Interviewer: The target is a DsbA family protein from Gammaproteobacteria: MVKIHYLYDPMCGWCFGATPLVEMMYEMTSIQLVMHPGGMIKRREIDSGFRKMAQSHDQKIALSTGQVFSQAYHERLSGNESIILDSYITAQAIWVMEKHYDKGFLMLKSIQQAHYQSALDTSNPNVLAEIAIRLGADKHHWFDLMSAEGGHSSNAIQKSHMLMQQWSLQGFPSFIVEKEGKYTRLPHAQFYNNITGWRALLESL

The starting design is an 83-residue minibinder: MRELSEEELKGLLFFKFYQLGGDDDDDPDFNLWDFEKPESRKNKKYREKVKEAADEYEEFKGVKFSEDEVFDLVVEFLKELRQ

Backbone model:
């Protein structure tokens, strides 16, 4: 059994681009996927300059990975609607889904789809709750679990920063294979549009 | 003379250093955490990253940063991550 540490952020476009790579690891029974939230963005409303930078980067991501950014998402970025990004509340929701429902990756994927494809406000606790409930979370306990786990998810983010420094990781997404006490970085970037090569790499571990 | 703002720091770092999940992660001559080392300020690879960030920020935000200002922003961001 091989453990793979995945350093990610729910608001990172390259992490959305990496979804096919991560999903393959999640589906392989020979791999234990361990997810570490990055906390890239404390809750903030993004301005027109930030939106233009995001659109430029999103175009590069789409070309490199084949992931689809919806027309609705592009129109939202180009418009005047308030857009709030929050890497902490999204990581908190993913933490709850992982700890209590064993569905951390599915929650991450659903949040990314809500943001990049459905143009939904993932900073809104009710949007996150609706996603979680569709994945099987108990609607009567969801907000209590979110409240109870806030400190733990923040600690997980701090741990991620320490691991990035320890492992000399320089951004998101990043992948570290842990096997027999050794830690090796996977060169994921060359596989964004080469799923066959990625599978071969993962099977060689 | 410019005071750092959380918004300016996060915006610059988010798009230039933390969203660089591409081939730059395979570069043995670059490590984001080494921006705090004095020798990085004169290192060609780090100067290139800083210049790219400054040019991109000017293009999208309309604010002109010198390369040294960008270095200082990255150093401040790394200090905040340790807290």
């Amino acid at each position: 059994m091989v453990k793979i540490h995945y350093l990610y952020d729910p608001m990172c476009g390259w992490c959305f681009g990496a979804t096919p790579l991560v999903e393959m690891m999640y589906e392989m029974t020979s791999i234990q996927l361990v997810m570490h939230p990055g906390g890239m963005i404390k809750r903030r409303e993004i301005d027109s300059g930030f939106r233009k930078m995001a659109q430029s980067h999103d175009q590069k991501i789409a070309l490199s990975t084949g992931q689809v950014f919806s027309q609705a998402y592009h129109e939202r970025l180009s418009g005047n609607e308030s857009i709030i990004l929050d890497s902490y509340i999204t990581a908190q929701a993913i933490w709850v889904m992982e700890k209590h429902y064993d569905k951390g990756f599915l929650m991450l994927k659903s949040i990314q789809q809500a943001h990049y494809q459905s143009a939904l406000d993932t900073s809104n606790p009710n949007v996150l709750a609706e996603i979680a409930i569709r994945l099987g979370a108990d609607k009567h306990h969801w907000f209590d679990l979110m409240s109870a786990e806030g400190g733990h998810s923040s600690n997980a983010i701090q741990k991620s920063h320490m691991l990035m420094q320890q492992w000399s990781l320089q951004g998101f997404p990043s992948f570290i294979v842990e096997k027999e006490g050794k830690y090796t970085r996977l060169p994921h970037a060359q596989f964004y549009n080469n799923i066959t090569g990625w599978r071969a790499l993962l099977e060689s571990l | 003379m410019r005071e750092l703002s959380e918004e300016e720091l996060k915006g610059l770092l988010f798009f230039k250093f933390y969203q660089l999940g591409g081939d730059d992660d395979d570069d043995p001559d670059f490590n984001l955490w080494d921006f705090e080392k004095p020798e990085s300020r004169k290192n060609k690879k780090y100067r290139e990253k800083v210049k790219e960030a400054a040019d991109e920020y000017e293009e999208f935000k309309g604010v002109k940063f010198s390369e040294d200002e960008v270095f200082d922003l990255v150093v401040e961001f790394l200090k905040e991550l340790r807290q």

Where do they meet?

Designer: The binder's first helix lies against the target's Met40, Ile41, Phe50 and Phe172. Its next loop and second helix reach target Arg185 and the stretch from Met164 to Gln170, while its fourth helix covers target Gly49 to His57. All structures and binding effects here are computed, not measured.

Interviewer: Binder Glu7 forms a salt bridge with target Arg44, and binder Phe14 rests on target Met40, Ile41 and Phe50. After Glu7Asp + Phe14Leu, does the binder attach better?

Designer: No, it is predicted to attach about as before, so the starting design remains the working design. Asp7 keeps the salt bridge, while Leu14 has no steady contact. New contacts elsewhere, including with target Trp14, may compensate.

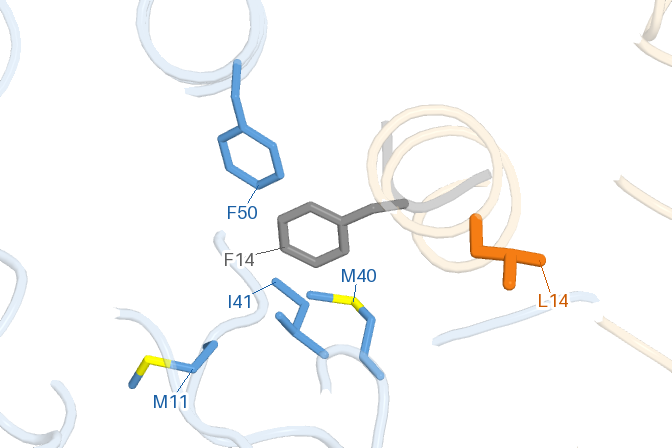
Phe14Leu near target Met40, Ile41 and Phe50, with the old side chain gray, the new one orange and target residues blue. These views use one predicted model apiece and draw its polar contacts as dashes; some don't hold up in repeat predictions, and the text doesn't count them.

Interviewer: Binder Asn31 hydrogen-bonds to target Ser168, and binder Glu56 to target His57. What is the effect of Asn31Gln + Glu56Lys on affinity?

Designer: Strongly negative in the prediction, so both are dropped. No reliable bound arrangement emerges. Lengthening one side chain and reversing the other's charge could disrupt those bonds, but neither substitution can be singled out.

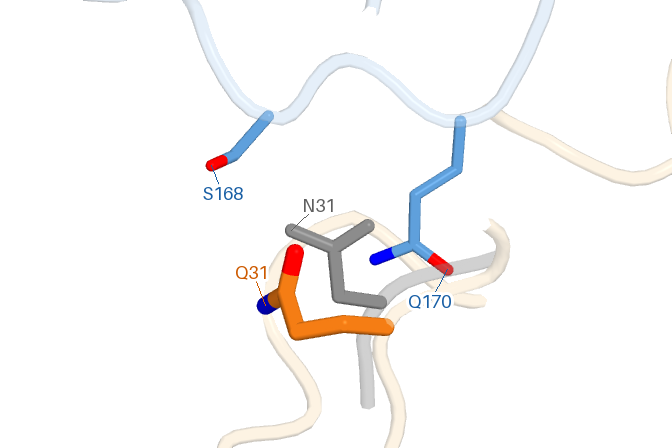
Asn31Gln with target Ser168 and Gln170.

Interviewer: Binder Gln19 makes a backbone hydrogen bond to target Trp14, and binder Phe60 covers target Gly49, Lys52, Met53 and Ser56. Does Gln19Ile + Phe60Asp strengthen binding?

Designer: No, predicted binding stays about the same, and neither is kept. Both new residues only graze the target. The binder shifts, bringing its Leu13 onto target Arg44 and Phe50, which may offset the lost packing.

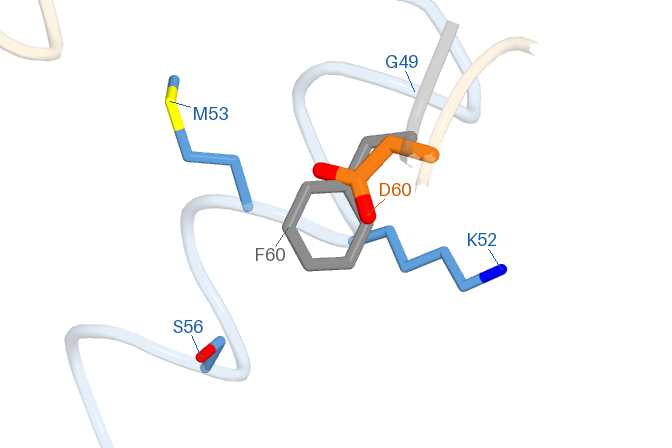
Phe60Asp with target Gly49, Lys52, Met53 and Ser56.

Interviewer: Does Phe14Leu alone, replacing the binder ring against target Met40, Ile41 and Phe50, improve complementarity?

Designer: No, modelled binding is essentially unchanged, and Phe14 stays. Leu14 just brushes target Met40, so the ring seems dispensable here, at least when another hydrophobic residue replaces it.

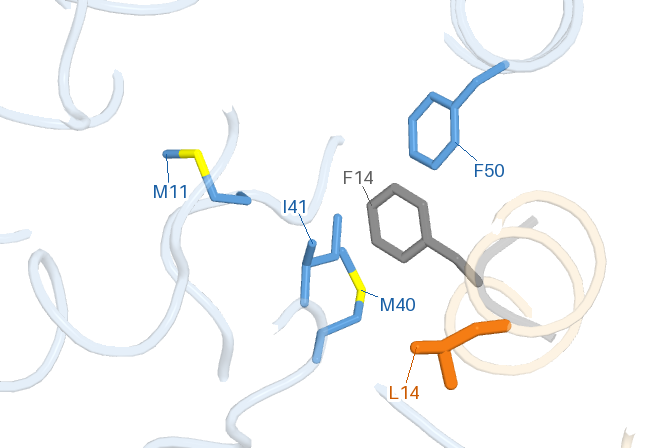
Phe14Leu with target Met11, Met40, Ile41 and Phe50.

Interviewer: Binder Asp23 lightly touches target Ala189. Does Asp23Glu improve or worsen binding?

Designer: It improves predicted binding and enters the working design. Glu23 forms a salt bridge with target Lys60, probably because the extra methylene helps its carboxylate reach the lysine in this arrangement.

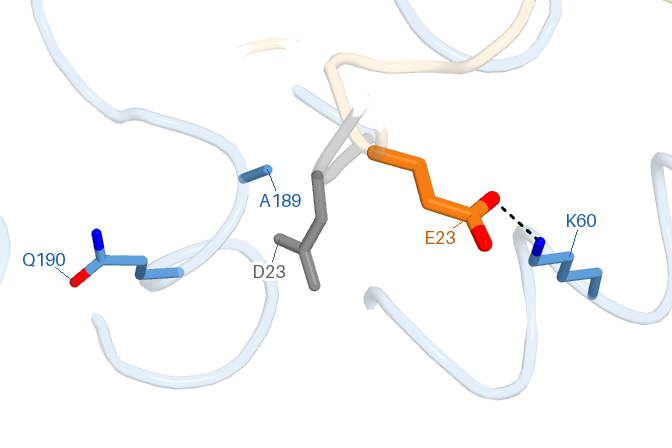
Asp23Glu with target Lys60, Ala189 and Gln190.

Interviewer: Binder Leu20 grazes target Trp14, and binder Leu32 lies against target Gln170, hydrogen-bonding through its backbone. Does the binder attach better with Leu20Ile + Leu32Arg?

Designer: No, it is expected to attach less well, so both are discarded. Ile20 remains peripheral, and Arg32 even adds a hydrogen bond to the backbone of target Gln170. Binder Trp33 loses its packing on target Ser168, but the contacts don't clearly explain the decline.

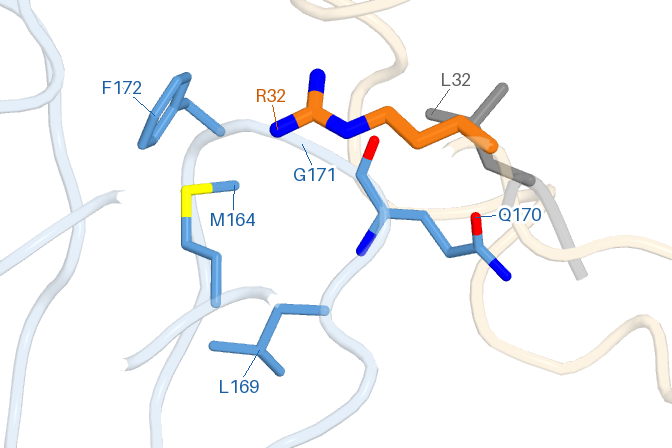
Leu32Arg with target Met164, Leu169, Gln170, Gly171 and Phe172.

Interviewer: Binder Tyr18 sits against target Met40, Met164 and Phe172, binder Gly22 skims target His188 and Ala189, and binder Lys61 pairs with target Asp47. How does Tyr18Val + Gly22Ser + Lys61Glu affect affinity?

Designer: Negatively, by the prediction, and none is kept. Val18 hardly reaches target Phe172, and Ser22 only brushes Ala189. Glu61 bonds to the backbone of target Gly49 but loses the salt bridge, and binder Glu23 loses its own. Reduced packing and charge pairing could both contribute.

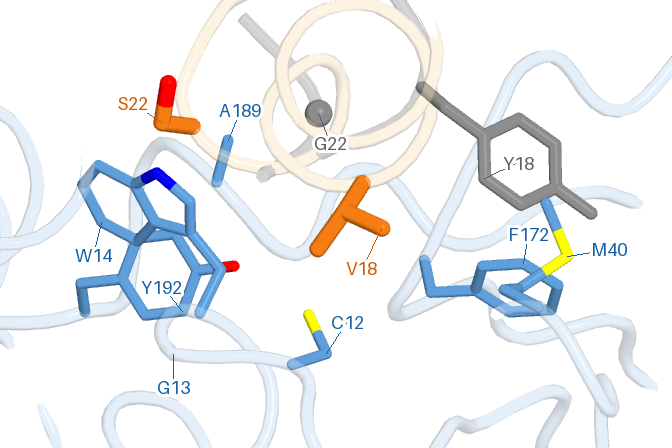
Tyr18Val + Gly22Ser with target Trp14, Met40, Phe172, Ala189 and Tyr192.

Interviewer: Take binder Tyr18 in that same hydrophobic patch, and Gly22 beside target His188 and Ala189. Does Tyr18Met + Gly22Phe strengthen binding?

Designer: No, computed binding gets much weaker, and the working design stands. No dependable placement is found for the binder. A large ring may not fit where glycine sits, though this pair cannot establish that.

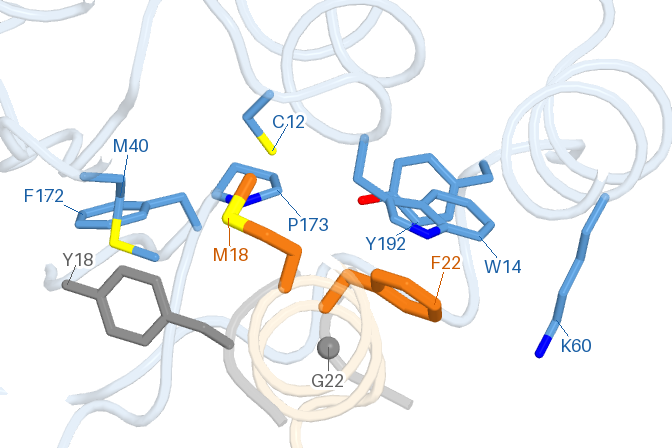
Tyr18Met + Gly22Phe with target Trp14, Met40, Phe172 and Tyr192.

Interviewer: Binder Gly11 scarcely meets target Arg44 and Phe50, binder Phe15 contacts target Phe50, Met53, Ala54 and His57, and Tyr18 sits as before. Does Gly11Phe + Phe15Tyr + Tyr18Met improve complementarity?

Designer: Yes, predicted binding improves greatly, and all three join the working design. Phe11 packs against target Ile41, Arg44 and Phe50, plausibly filling space that glycine leaves empty. Tyr15 keeps most of the old contacts. Met18 lies on target Met164 and Phe172, with a backbone-to-backbone hydrogen bond to the latter. The credit is shared, but methionine is evidently acceptable here, which casts suspicion on Phe22 in the previous design.

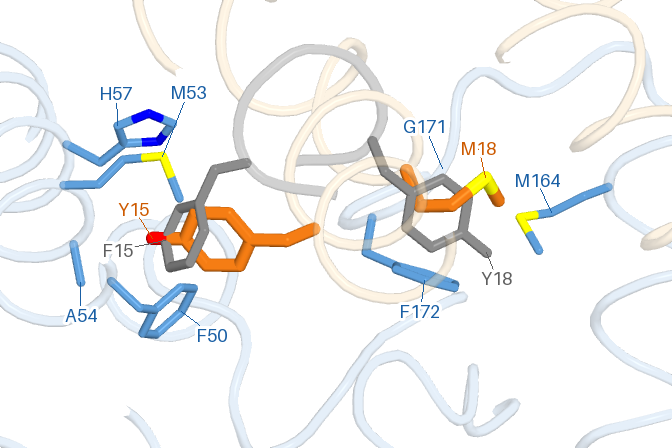
Tyr18Met + Phe15Tyr with target Phe50, Met53, His57, Met164 and Phe172.

Interviewer: Binder Phe14 now contacts target Gly39, Met40, His161 and Phe172. Binder Met18 is on target Met164 and Phe172, and binder Glu23 on target Trp14. Does Phe14Lys + Met18Tyr + Glu23Asp improve or worsen binding?

Designer: It worsens predicted binding sharply and is set aside. Tyr18 packs broadly, but Lys14 only grazes target Met40, and Asp23 has no stable contact. Binder Glu7 also loses its salt bridge. A charge among mostly hydrophobic neighbours may be costly, although Lys14 is not isolated.

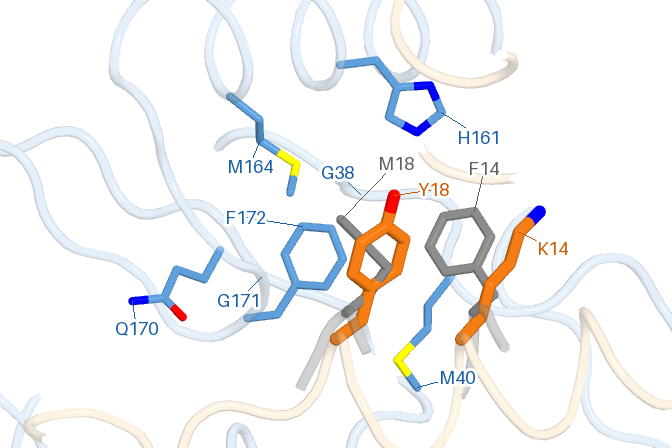
Met18Tyr + Phe14Lys with target Met40, His161, Met164 and Phe172.

Interviewer: With only Glu23Asp, shortening the binder residue against target Trp14, does it attach better?

Designer: No, about as before in the model, and Glu23 stays. Asp23 touches target Trp14 and forms a salt bridge with Lys60, so the shorter acid apparently reaches in this setting. The previous loss therefore probably involves the other substitutions.

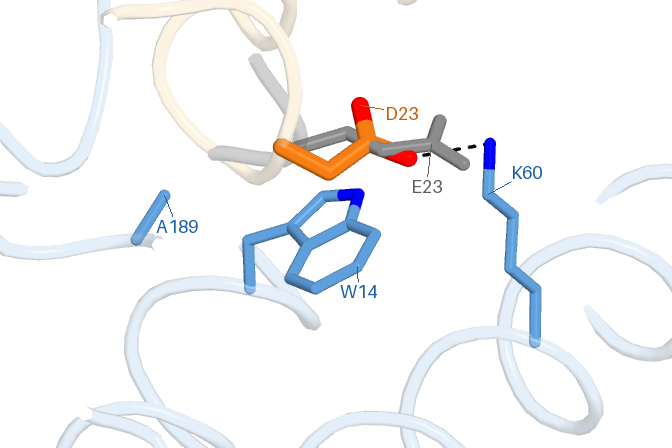
Glu23Asp with target Trp14, Lys60 and Ala189.

Interviewer: Binder Phe11 lies on target Ile41, Arg44 and Phe50. Binder Trp33 covers target Met164, Gln165 and Ser168, and hydrogen-bonds to the backbone at Met164 and Leu169. What does Phe11Trp + Trp33Ile do to affinity?

Designer: The predicted effect is negative, so neither is adopted. Trp11 keeps its neighbours and adds target Ile46, but Ile33 retains only Gln165. Isoleucine has neither the indole's breadth nor its hydrogen-bond donor, making it the likelier cause. Binder Asp25 also lets go of target Arg185.

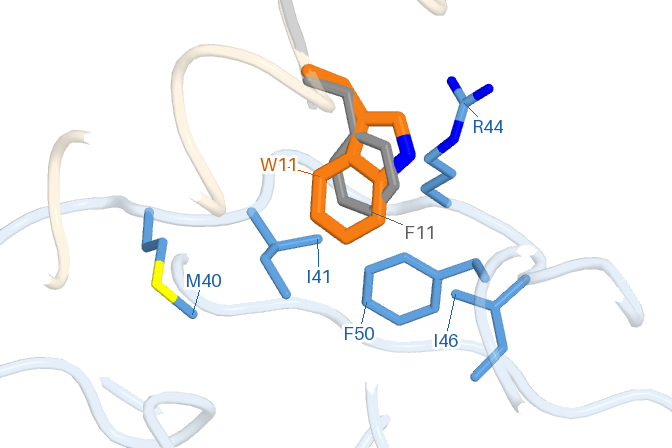
Phe11Trp with target Met40, Ile41, Arg44, Ile46 and Phe50.

Interviewer: Binder Glu7 pairs with target Arg44, Met18 lies on target Met164 and Phe172, and the backbone of binder Gly21 bonds to target Gln170 and His188. Does Glu7Gln + Met18Asn + Gly21Asn strengthen binding?

Designer: No, it is predicted to get weaker, and the working design is retained. Neutral Gln7 loses its hold on Arg44. Asn18 and Asn21 bond to the target backbone at Phe172 and Pro173 respectively, but this may not repay losing a salt bridge and Gly21's bonds, or placing an amide in a hydrophobic patch.

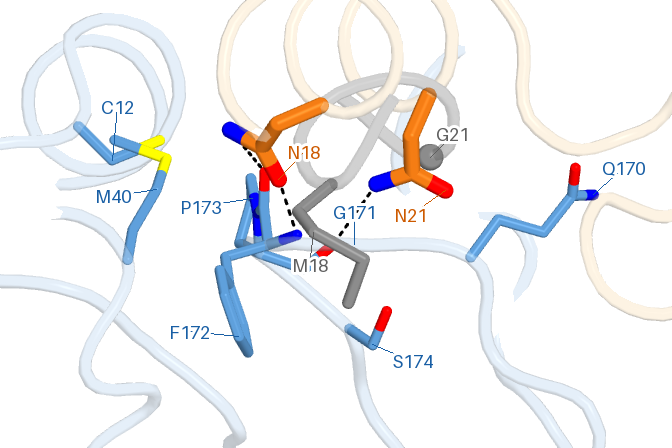
Met18Asn + Gly21Asn with target Met40, Gln170, Gly171, Phe172 and Pro173.

Interviewer: Binder Leu32 rests on target Gln170, and binder Lys61 touches target Gly49 and forms a salt bridge with Asp47. Does Leu32Ile + Lys61Tyr improve complementarity?

Designer: Yes, modelled binding improves, and both go into the working design. Ile32 preserves leucine's contacts. Tyr61 packs against target Asp47 and Gly49, hydrogen-bonding to Asp47 and the backbone of Phe50. A ring with a hydroxyl may suit this spot better than a flexible charge, though the substitutions are not separated.

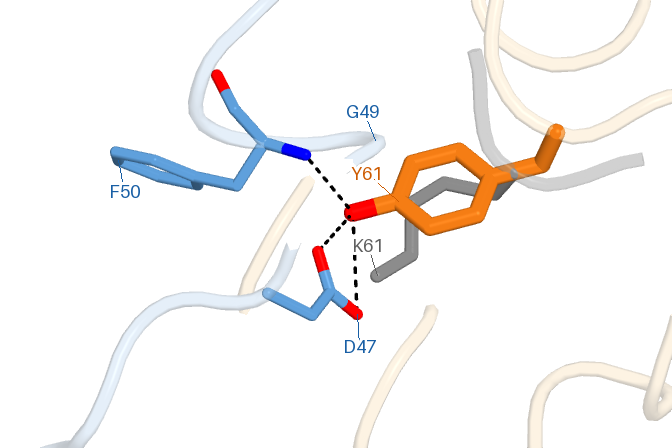
Lys61Tyr with target Asp47, Gly49 and Phe50.

Interviewer: Binder Glu23 now packs and hydrogen-bonds with target Trp14, and pairs with target Lys60. Does Glu23Pro improve or worsen binding?

Designer: It worsens predicted binding, so Glu23 stays. Pro23 merely skims target Ala189. The loss probably reflects the missing carboxylate, and proline may also strain the helix.

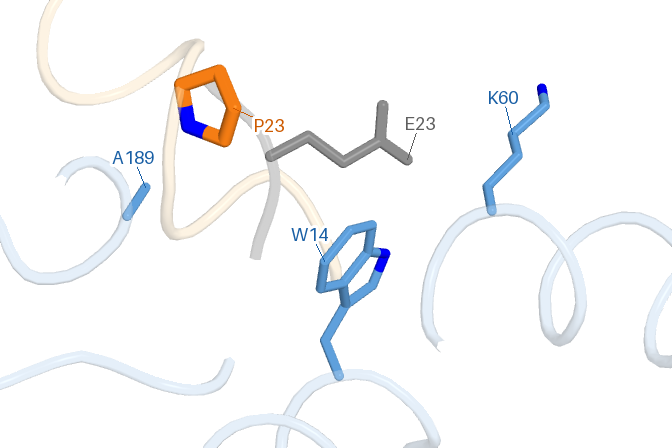
Glu23Pro with target Trp14, Lys60 and Ala189.

Interviewer: Which design comes out best overall?

Designer: The one carrying Gly11Phe + Phe15Tyr + Tyr18Met + Asp23Glu + Leu32Ile + Lys61Tyr, predicted with a confident interface to bind far better than the start: MRELSEEELKFLLFYKFMQLGGEDDDDPDFNIWDFEKPESRKNKKYREKVKEAADEYEEFYGVKFSEDEVFDLVVEFLKELRQ

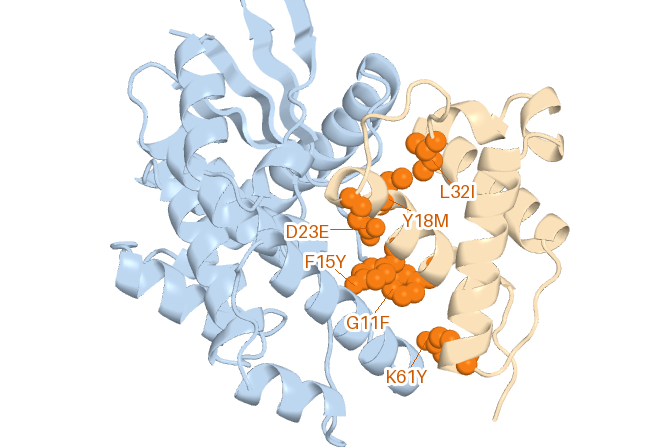
The final complex, with the target pale blue, the binder pale orange and side chains that differ from the start as orange spheres.

Interviewer: What does this target want from a binder?

Designer: The predictions favor aromatic residues at binder positions 11 and 15 against target Ile41 and Phe50, and methionine at 18 against target Met40, Met164 and Phe172. Around these, they favor acids at 7 and 23, which can pair with target Arg44 and Lys60, tryptophan at 33 by target Met164, an aliphatic residue at 32 on target Gln170, and tyrosine at 61 by target Asp47. Glycines at 21 and 22 let the backbone bond to the target.

They disfavor proline at 23. Also suspect are lysine at 14, valine or asparagine at 18, larger residues at 21 and 22, and disturbing Asn31 and Glu56, though that evidence comes only from combined substitutions.